Biochemist: This site on a redoxin domain-containing protein from Cellulomonadaceae mixes aromatic rings with charged and polar groups. How does a 79-residue minibinder cover the rings without stranding polar atoms away from water?

Target: MIALGQRAPLVRLTDTRGTPADVGAPGGPALVVFLPAAFTPVCSGELAGLRRVLPRVREAGAEVLAVACDSMFALRTWAEQEGLGEEPGLRVLSDFWPHGAASRAYEAFAAAAGTSTRASYLLDGDAVVRWSTRTAPGVARDLDEHADAVERLLVHGTGER

Starting binder: GFSEDEEKEYLAFKLLRAFRIMRRRGVRFDREFLEDYVEEAGGFARFVRDPEVLELREEFLDYAEEQFPDFDFRKYFRR

Folding the sequences together gives this model.
């Protein structure tokens, strides 16, 4: 895992429509969520959890970037099947080619599986890692914990000044 | 470690396996989607050798040709 306080790598990916999307770019806070594989029960449950907490994340000023090593076409179909249309503040990004480029840069690639690990990073507006979590294979992440982390960043980052 | 051709065949495998999963979930595809999908898979492997990848490829082609018999999906795998 990239350590707290370090600047996250900048990696350009594409979303499910082929539109460029940067992971680790300066700007606003971002919740970067690596997903091992589309079309699996745990990842589908995590995507549903991200959608459920998205209003809290957006109110706190952050966007969600869900990243998986699947083709953008497969991710598009999967996201649509899971009920994700165009949702402002949540993008699903393909890390398929070069295979795992963002996952590797974020120390979130399982080489034996050829997929991302279940790692999440909260980046502030300077792309600095402010929070992270990781679960074992097959163990779903707690998306309320993700939203809690974003809300804590908002309070800290928007202090009285 | 994979040679470049082995890596490309592996990526084609991931695409074709994902398609099988989508089919089993009842997803319906228009021709434009199938054309884009096969073009990407063909871009990674034209000379598939692994029997499992060959089986997945034929499943894709059989479905696509049944749905859109006037389009040449096999061109993306020809030498």
């Amino acid at each position: 895992m990239i350590a707290l306080g370090q600047r996250a790598p900048l990696v350009r990916l594409t979303d499910t429509r082929g539109t460029p999307a940067d992971v680790g770019a300066p700007g606003g806070p971002a919740l970067v969520v690596f997903l091992p594989a589309a079309f699996t029960p745990v990842c589908s449950g995590e995507l549903a959890g991200l959608r459920r907490v998205l209003p809290r994340v957006r109110e706190a000023g952050a966007e969600v970037l869900a990243v998986a090593c699947d083709s953008m076409f497969a991710l598009r179909t999967w996201a649509e099947q899971e009920g994700l249309g165009e949702e402002p503040g949540l993008r699903v990004l393909s890390d398929f080619w070069p295979h795992g480029a963002a996952s590797r840069a974020y120390e979130a690639f399982a080489a034996a599986a050829g997929t991302s690990t279940r790692a999440s990073y909260l980046l502030d507006g300077d792309a600095v890692v402010r929070w992270s979590t990781r679960t074992a294979p097959g163990v779903a992440r707690d998306l309320d914990e993700h939203a809690d982390a974003v809300e804590r960043l908002l309070v800290h980052g928007t202090g009285e000044r | 470690g994979f040679s470049e051709d082995e890596e490309k065949e592996y990526l084609a495998f991931k695409l074709l396996r994902a398609f099988r999963i989508m089919r089993r979930r009842g997803v319906r595809f228009d021709r434009e989607f199938l054309e884009d999908y096969v073009e990407e898979a063909g871009g990674f492997a034209r000379f598939v050798r692994d029997p499992e990848v060959l089986e997945l490829r034929e499943e894709f082609l059989d479905y696509a040709e049944e749905q859109f018999p006037d389009f040449d999906f096999r061109k993306y795998f020809r030498r």

Structural biologist: Initially, binder helix 1 meets the target's F39 and its F96, W97 and H99 loop patch, while helix 2 covers the target's F73 and also reaches F96 and W97. All structures and binding outcomes here are computed, with no experiment behind them.

Biochemist: Does the binder mutation A18V disrupt association?

Structural biologist: No, it is predicted to promote it. In helix 1, alanine only grazes the target's A74, whereas valine rests against the target's F39. The extra methyl groups probably bury more of that ring. A18V enters the baseline, our best design so far.

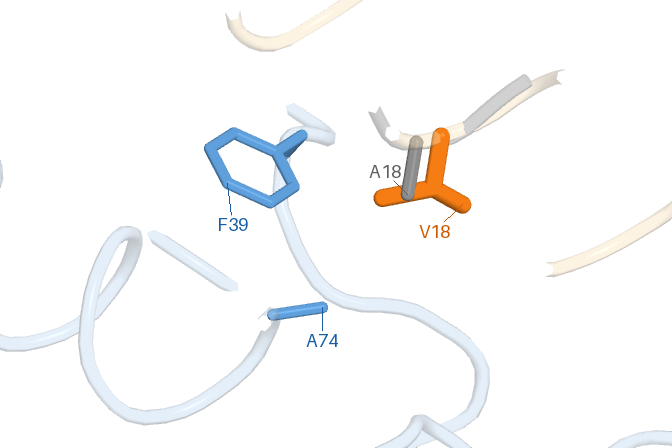
A18V near target F39 and A74, with the old side chain gray, the new one orange and target residues blue. Each close-up shows one of several predicted models, with close polar atoms joined by dashes; only those that persist from model to model count as bonds in the text.

Biochemist: Is E40L bad news for binding?

Structural biologist: No, predicted binding rises. This helix 2 glutamate hydrogen-bonds to the target's S71 and lies against F73 and F96. Leucine gives up the bond and keeps the F73 contact. Removing a charge from beside aromatic rings plausibly outweighs the loss. We keep it.

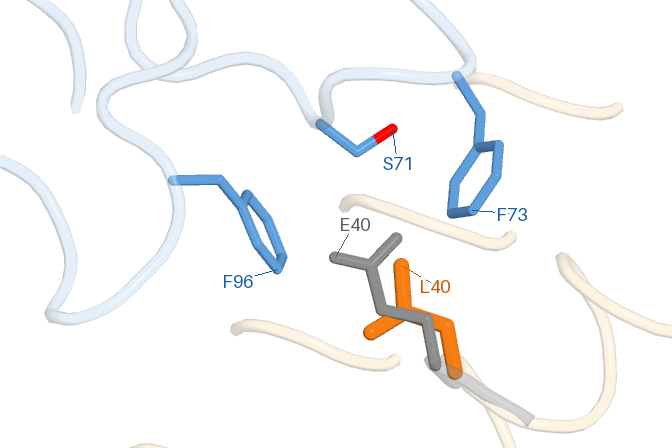
E40L with target S71, F73 and F96.

Biochemist: How do D5E, Y10F and V27A together fare against the baseline?

Structural biologist: Better, in the model. In helix 1, position 5 has no lasting target contact either way, while position 10 trades a hydrogen bond to the target's A113 backbone for packing against H99 and G114. In the binder's loop, alanine retreats from the target's T77 and Q81. All three carry forward, though none can be credited individually.

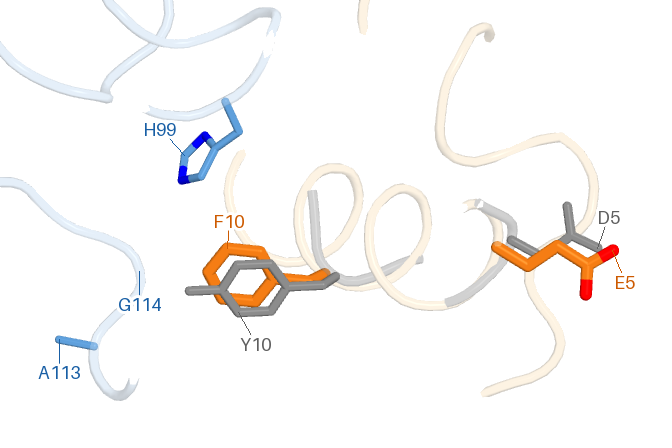
Y10F and D5E, with target H99, A113 and G114.

Biochemist: How does D36G with Y37F compare in affinity?

Structural biologist: It is predicted to outperform the baseline, so both stay. These helix 2 positions face the target's F73: glycine nearly gives up that contact, while phenylalanine keeps it. Binder F33 gains the target's R76, although F10 and K14 lose contacts. Shedding a carboxylate and a hydroxyl may suit the nonpolar ring.

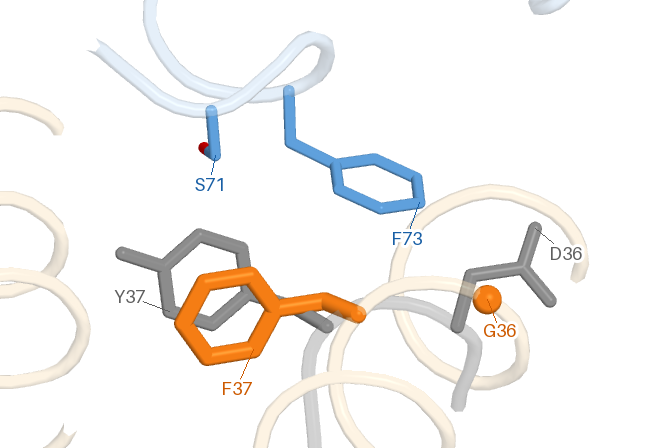
Y37F and D36G beside target S71 and F73.

Biochemist: Should E7H with F37V go into affinity maturation?

Structural biologist: No, the pair seems to undermine predicted binding severely. In the baseline, helix 1's E7 skims the target's W97, H99 and R104, and F37 lies against F73. The variant cannot be placed reliably. Losing the ring at 37 is a plausible cause, but this step doesn't separate the mutations.

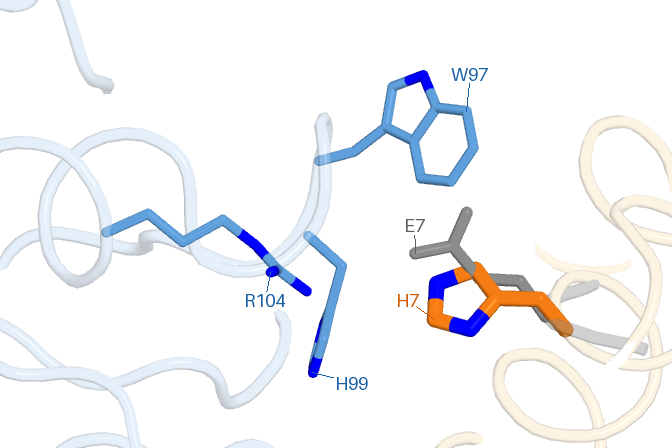
E7H with target W97, H99 and R104.

Biochemist: Do E7V, L11W and I21L, all in helix 1, compromise binding?

Structural biologist: Yes, by prediction. Valine loses E7's faint contacts, tryptophan meets the same target F96, W97 and H99 as leucine, and position 21 still reaches F39. Binder V18 comes off F39, while E32 gains a salt bridge to the target's R76. The new shapes may fit less well, but the culprit is unclear.

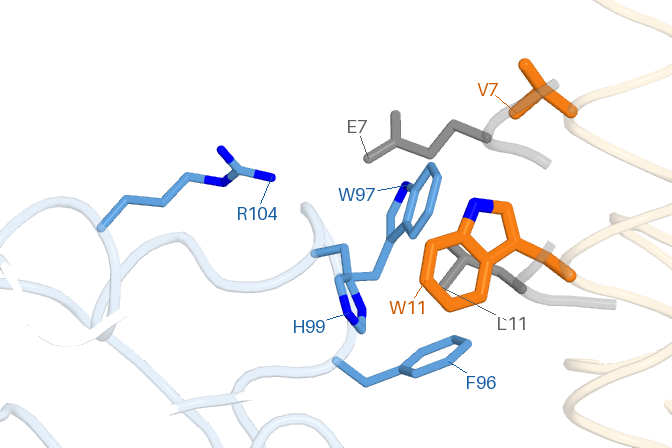
L11W and E7V, with target F96, W97, H99 and R104.

Biochemist: Does F10I disrupt association?

Structural biologist: No, modelled association is about the same. By now F10 only brushes the target's H99 and A113. Isoleucine makes no persistent contact, and binder L40 loses the contact it has in the baseline with the target's F96. The ring seems dispensable, but with no gain, F10 stays.

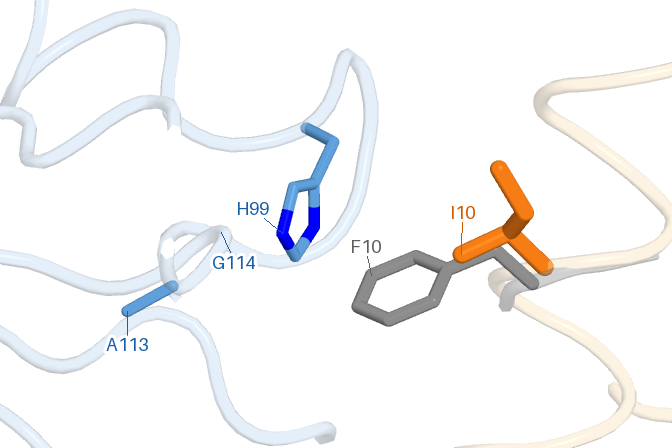
F10I near target H99, A113 and G114.

Biochemist: Is F10E with F33L bad news?

Structural biologist: Yes, predicted binding suffers greatly. Glutamate at 10 finds no steady partner. In helix 2, F33 lies against the target's F73 and R76, whereas leucine hardly reaches those or T77. Since isoleucine is tolerated at 10, I suspect the lost ring at 33, though the new charge could also hurt.

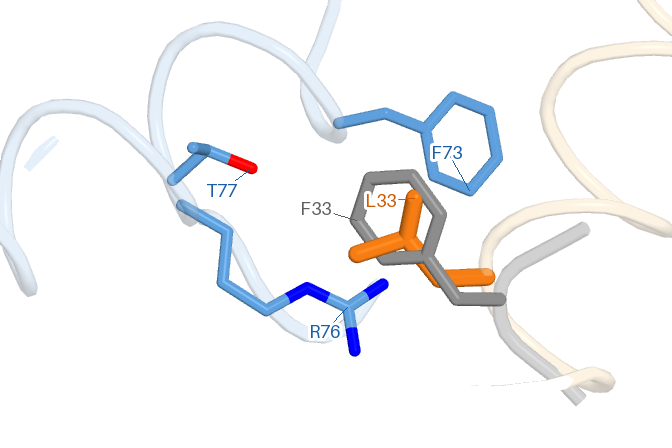
F33L with target F73, R76 and T77.

Biochemist: How does K14M with F37M fare?

Structural biologist: Far worse in the prediction, with no trustworthy bound arrangement. In the baseline, helix 1's K14 sits loosely near the target's C69, D70, F96, H99, G114 and T115. The mutations remove its charge and replace the ring facing F73 with a flexible chain. Either could matter, although both variants lacking an aromatic at 37 lose a reliable placement.

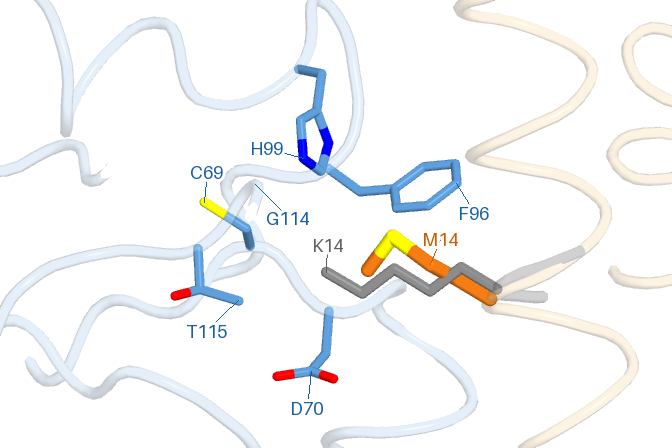
K14M laid onto the earlier design's pose, with target C69, D70, F96, H99, G114 and T115.

Biochemist: How does L11M compare in affinity?

Structural biologist: It closely matches the baseline's predicted affinity. Methionine covers the target's F96, W97 and H99 as leucine does, apparently supplying a similar nonpolar surface. Binder E7 and F10 pick up contacts with W97 and H99 respectively, to no clear benefit. L11 stays.

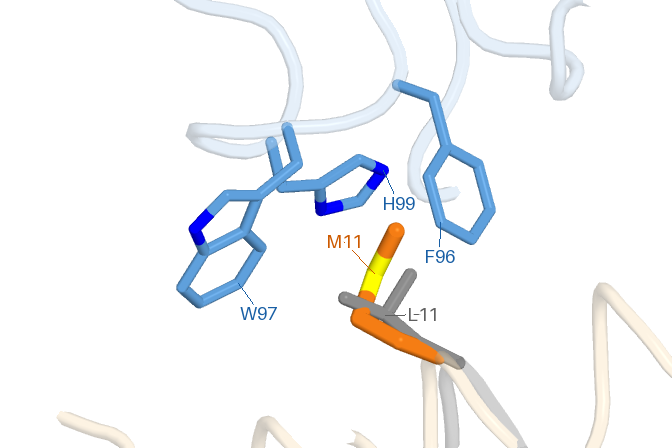
L11M against target F96, W97 and H99.

Biochemist: Should E7R, K14R and F44L go into maturation together?

Structural biologist: No, they are expected to weaken binding sharply. R7 has no stable target contact, while R14 gains a hydrogen bond to the target's G114 backbone. In helix 2, F44 spans the target's F96 and W97, but leucine reaches only F96. The new bond evidently doesn't offset whatever the combination costs.

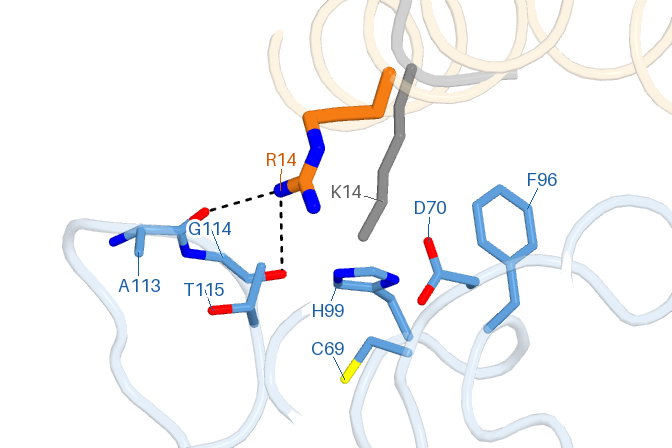
K14R with target C69, D70, F96, H99, A113, G114 and T115.

Biochemist: Does L11I with F44L compromise binding?

Structural biologist: Yes, heavily, in the model. Yet I11 still meets the target's F96, W97 and H99, and L44 here meets both F96 and W97, so the contacts don't explain it. Isoleucine's branching near the backbone and the smaller side chain at 44 might make a poorer fit.

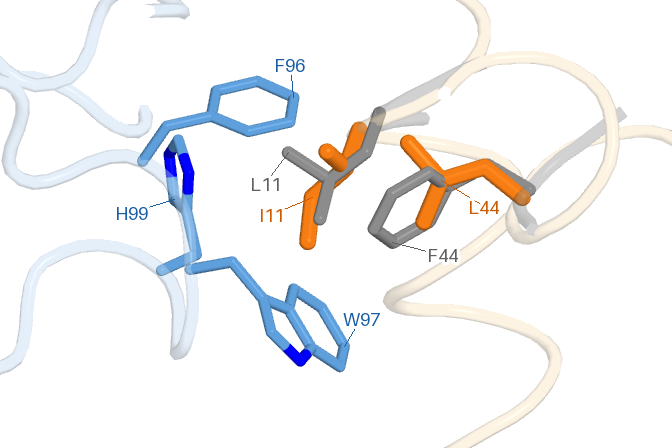
L11I and F44L against target F96, W97 and H99.

Biochemist: Does I21N disrupt association?

Structural biologist: Yes, computed association weakens. Isoleucine lies against the target's F39, while asparagine holds no contact. Binder V18 and R25 also leave F39, and R25 loses a backbone hydrogen bond with the target's Q81. A polar amide seems to loosen the whole cluster around that ring.

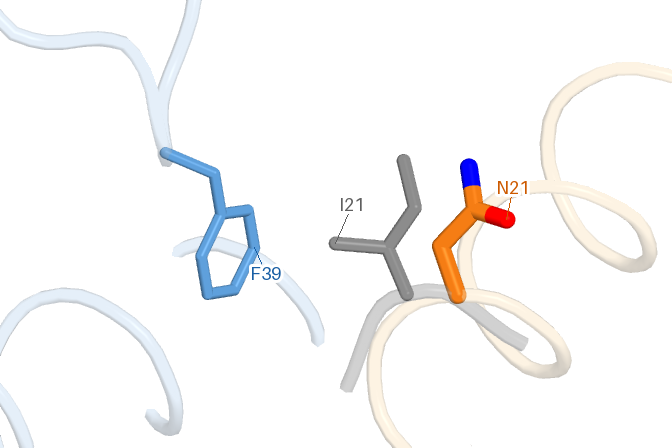
I21N beside target F39.

Biochemist: Is F29Y with G36D bad news?

Structural biologist: Yes, predicted binding drops. In the binder's loop, tyrosine turns a glancing contact with the target's T77 into a hydrogen bond. The restored aspartate at 36 meets F73, as does binder M22. Despite those added contacts, a carboxylate against the ring may be costly, though tyrosine could share the blame.

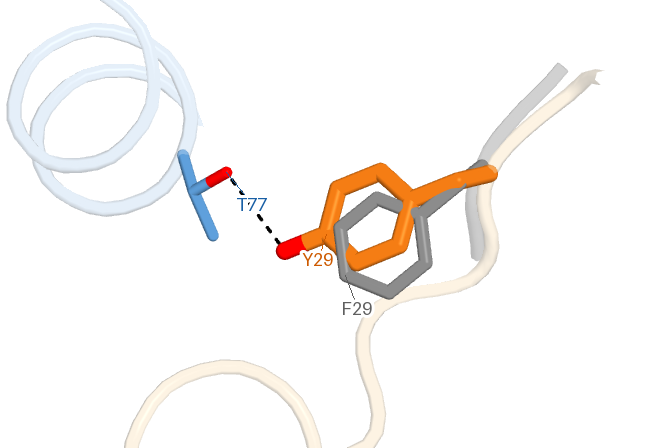
F29Y with target T77.

Biochemist: How does G36N fare by itself?

Structural biologist: Worse, by prediction. Asparagine presses against the target's F73, which glycine scarcely reaches. As it is neutral, charge cannot be the whole story at 36. Both it and aspartate may crowd the ring or bury polar atoms without partners.

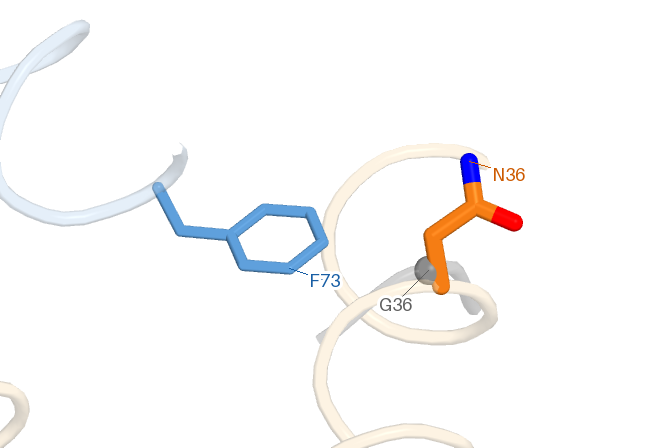
G36N beside target F73.

Biochemist: How does F44L alone compare in affinity?

Structural biologist: It falls short of the baseline in the model. Leucine keeps the target's F96 but loses W97. Binder L15 also leaves F96, while K8 gains W97. The broad ring probably fits this aromatic pair better. The decline is smaller than in either combination containing F44L, suggesting the accompanying mutations add to the cost.

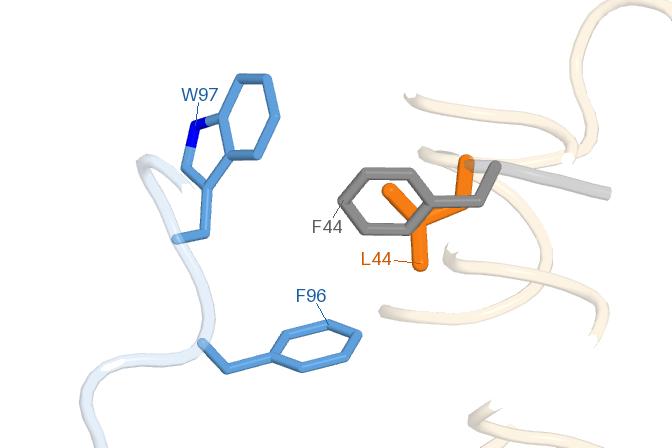
F44L with target F96 and W97.

Biochemist: Which design comes out best overall?

Structural biologist: The baseline carrying D5E, Y10F, A18V, V27A, D36G, Y37F and E40L. It is predicted to bind far better than the start, with a confidently modelled interface.

Final binder: GFSEEEEKEFLAFKLLRVFRIMRRRGARFDREFLEGFVELAGGFARFVRDPEVLELREEFLDYAEEQFPDFDFRKYFRR

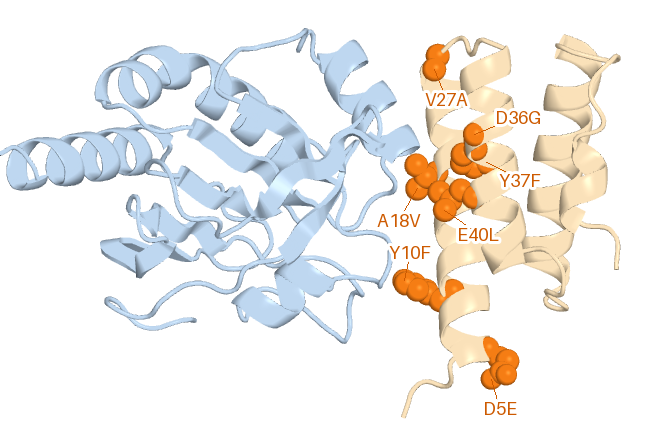
The final complex, with the target pale blue, the binder pale orange and side chains differing from the start as orange spheres.

Biochemist: So what does this target want from a binder?

Structural biologist: The predictions favor nonpolar cover for its aromatic rings. Around target F39, that means binder V18, I21 and M22, with R25 alongside, hydrogen-bonding to Q81 and forming a salt bridge with E82. At target F73, they favor leucine at 40, glycine at 36, and phenylalanines at 33 and 37, though evidence for those rings comes from combined mutations. At the target's F96, W97 and H99 patch, the preference is leucine or methionine at 11 and phenylalanine at 44, with L15 also covering F96.

They argue against asparagine at 21 or 36, a carboxylate at 40 and probably 36, and replacing those phenylalanines with aliphatic side chains. An added hydrogen bond or contact doesn't by itself mean better predicted binding.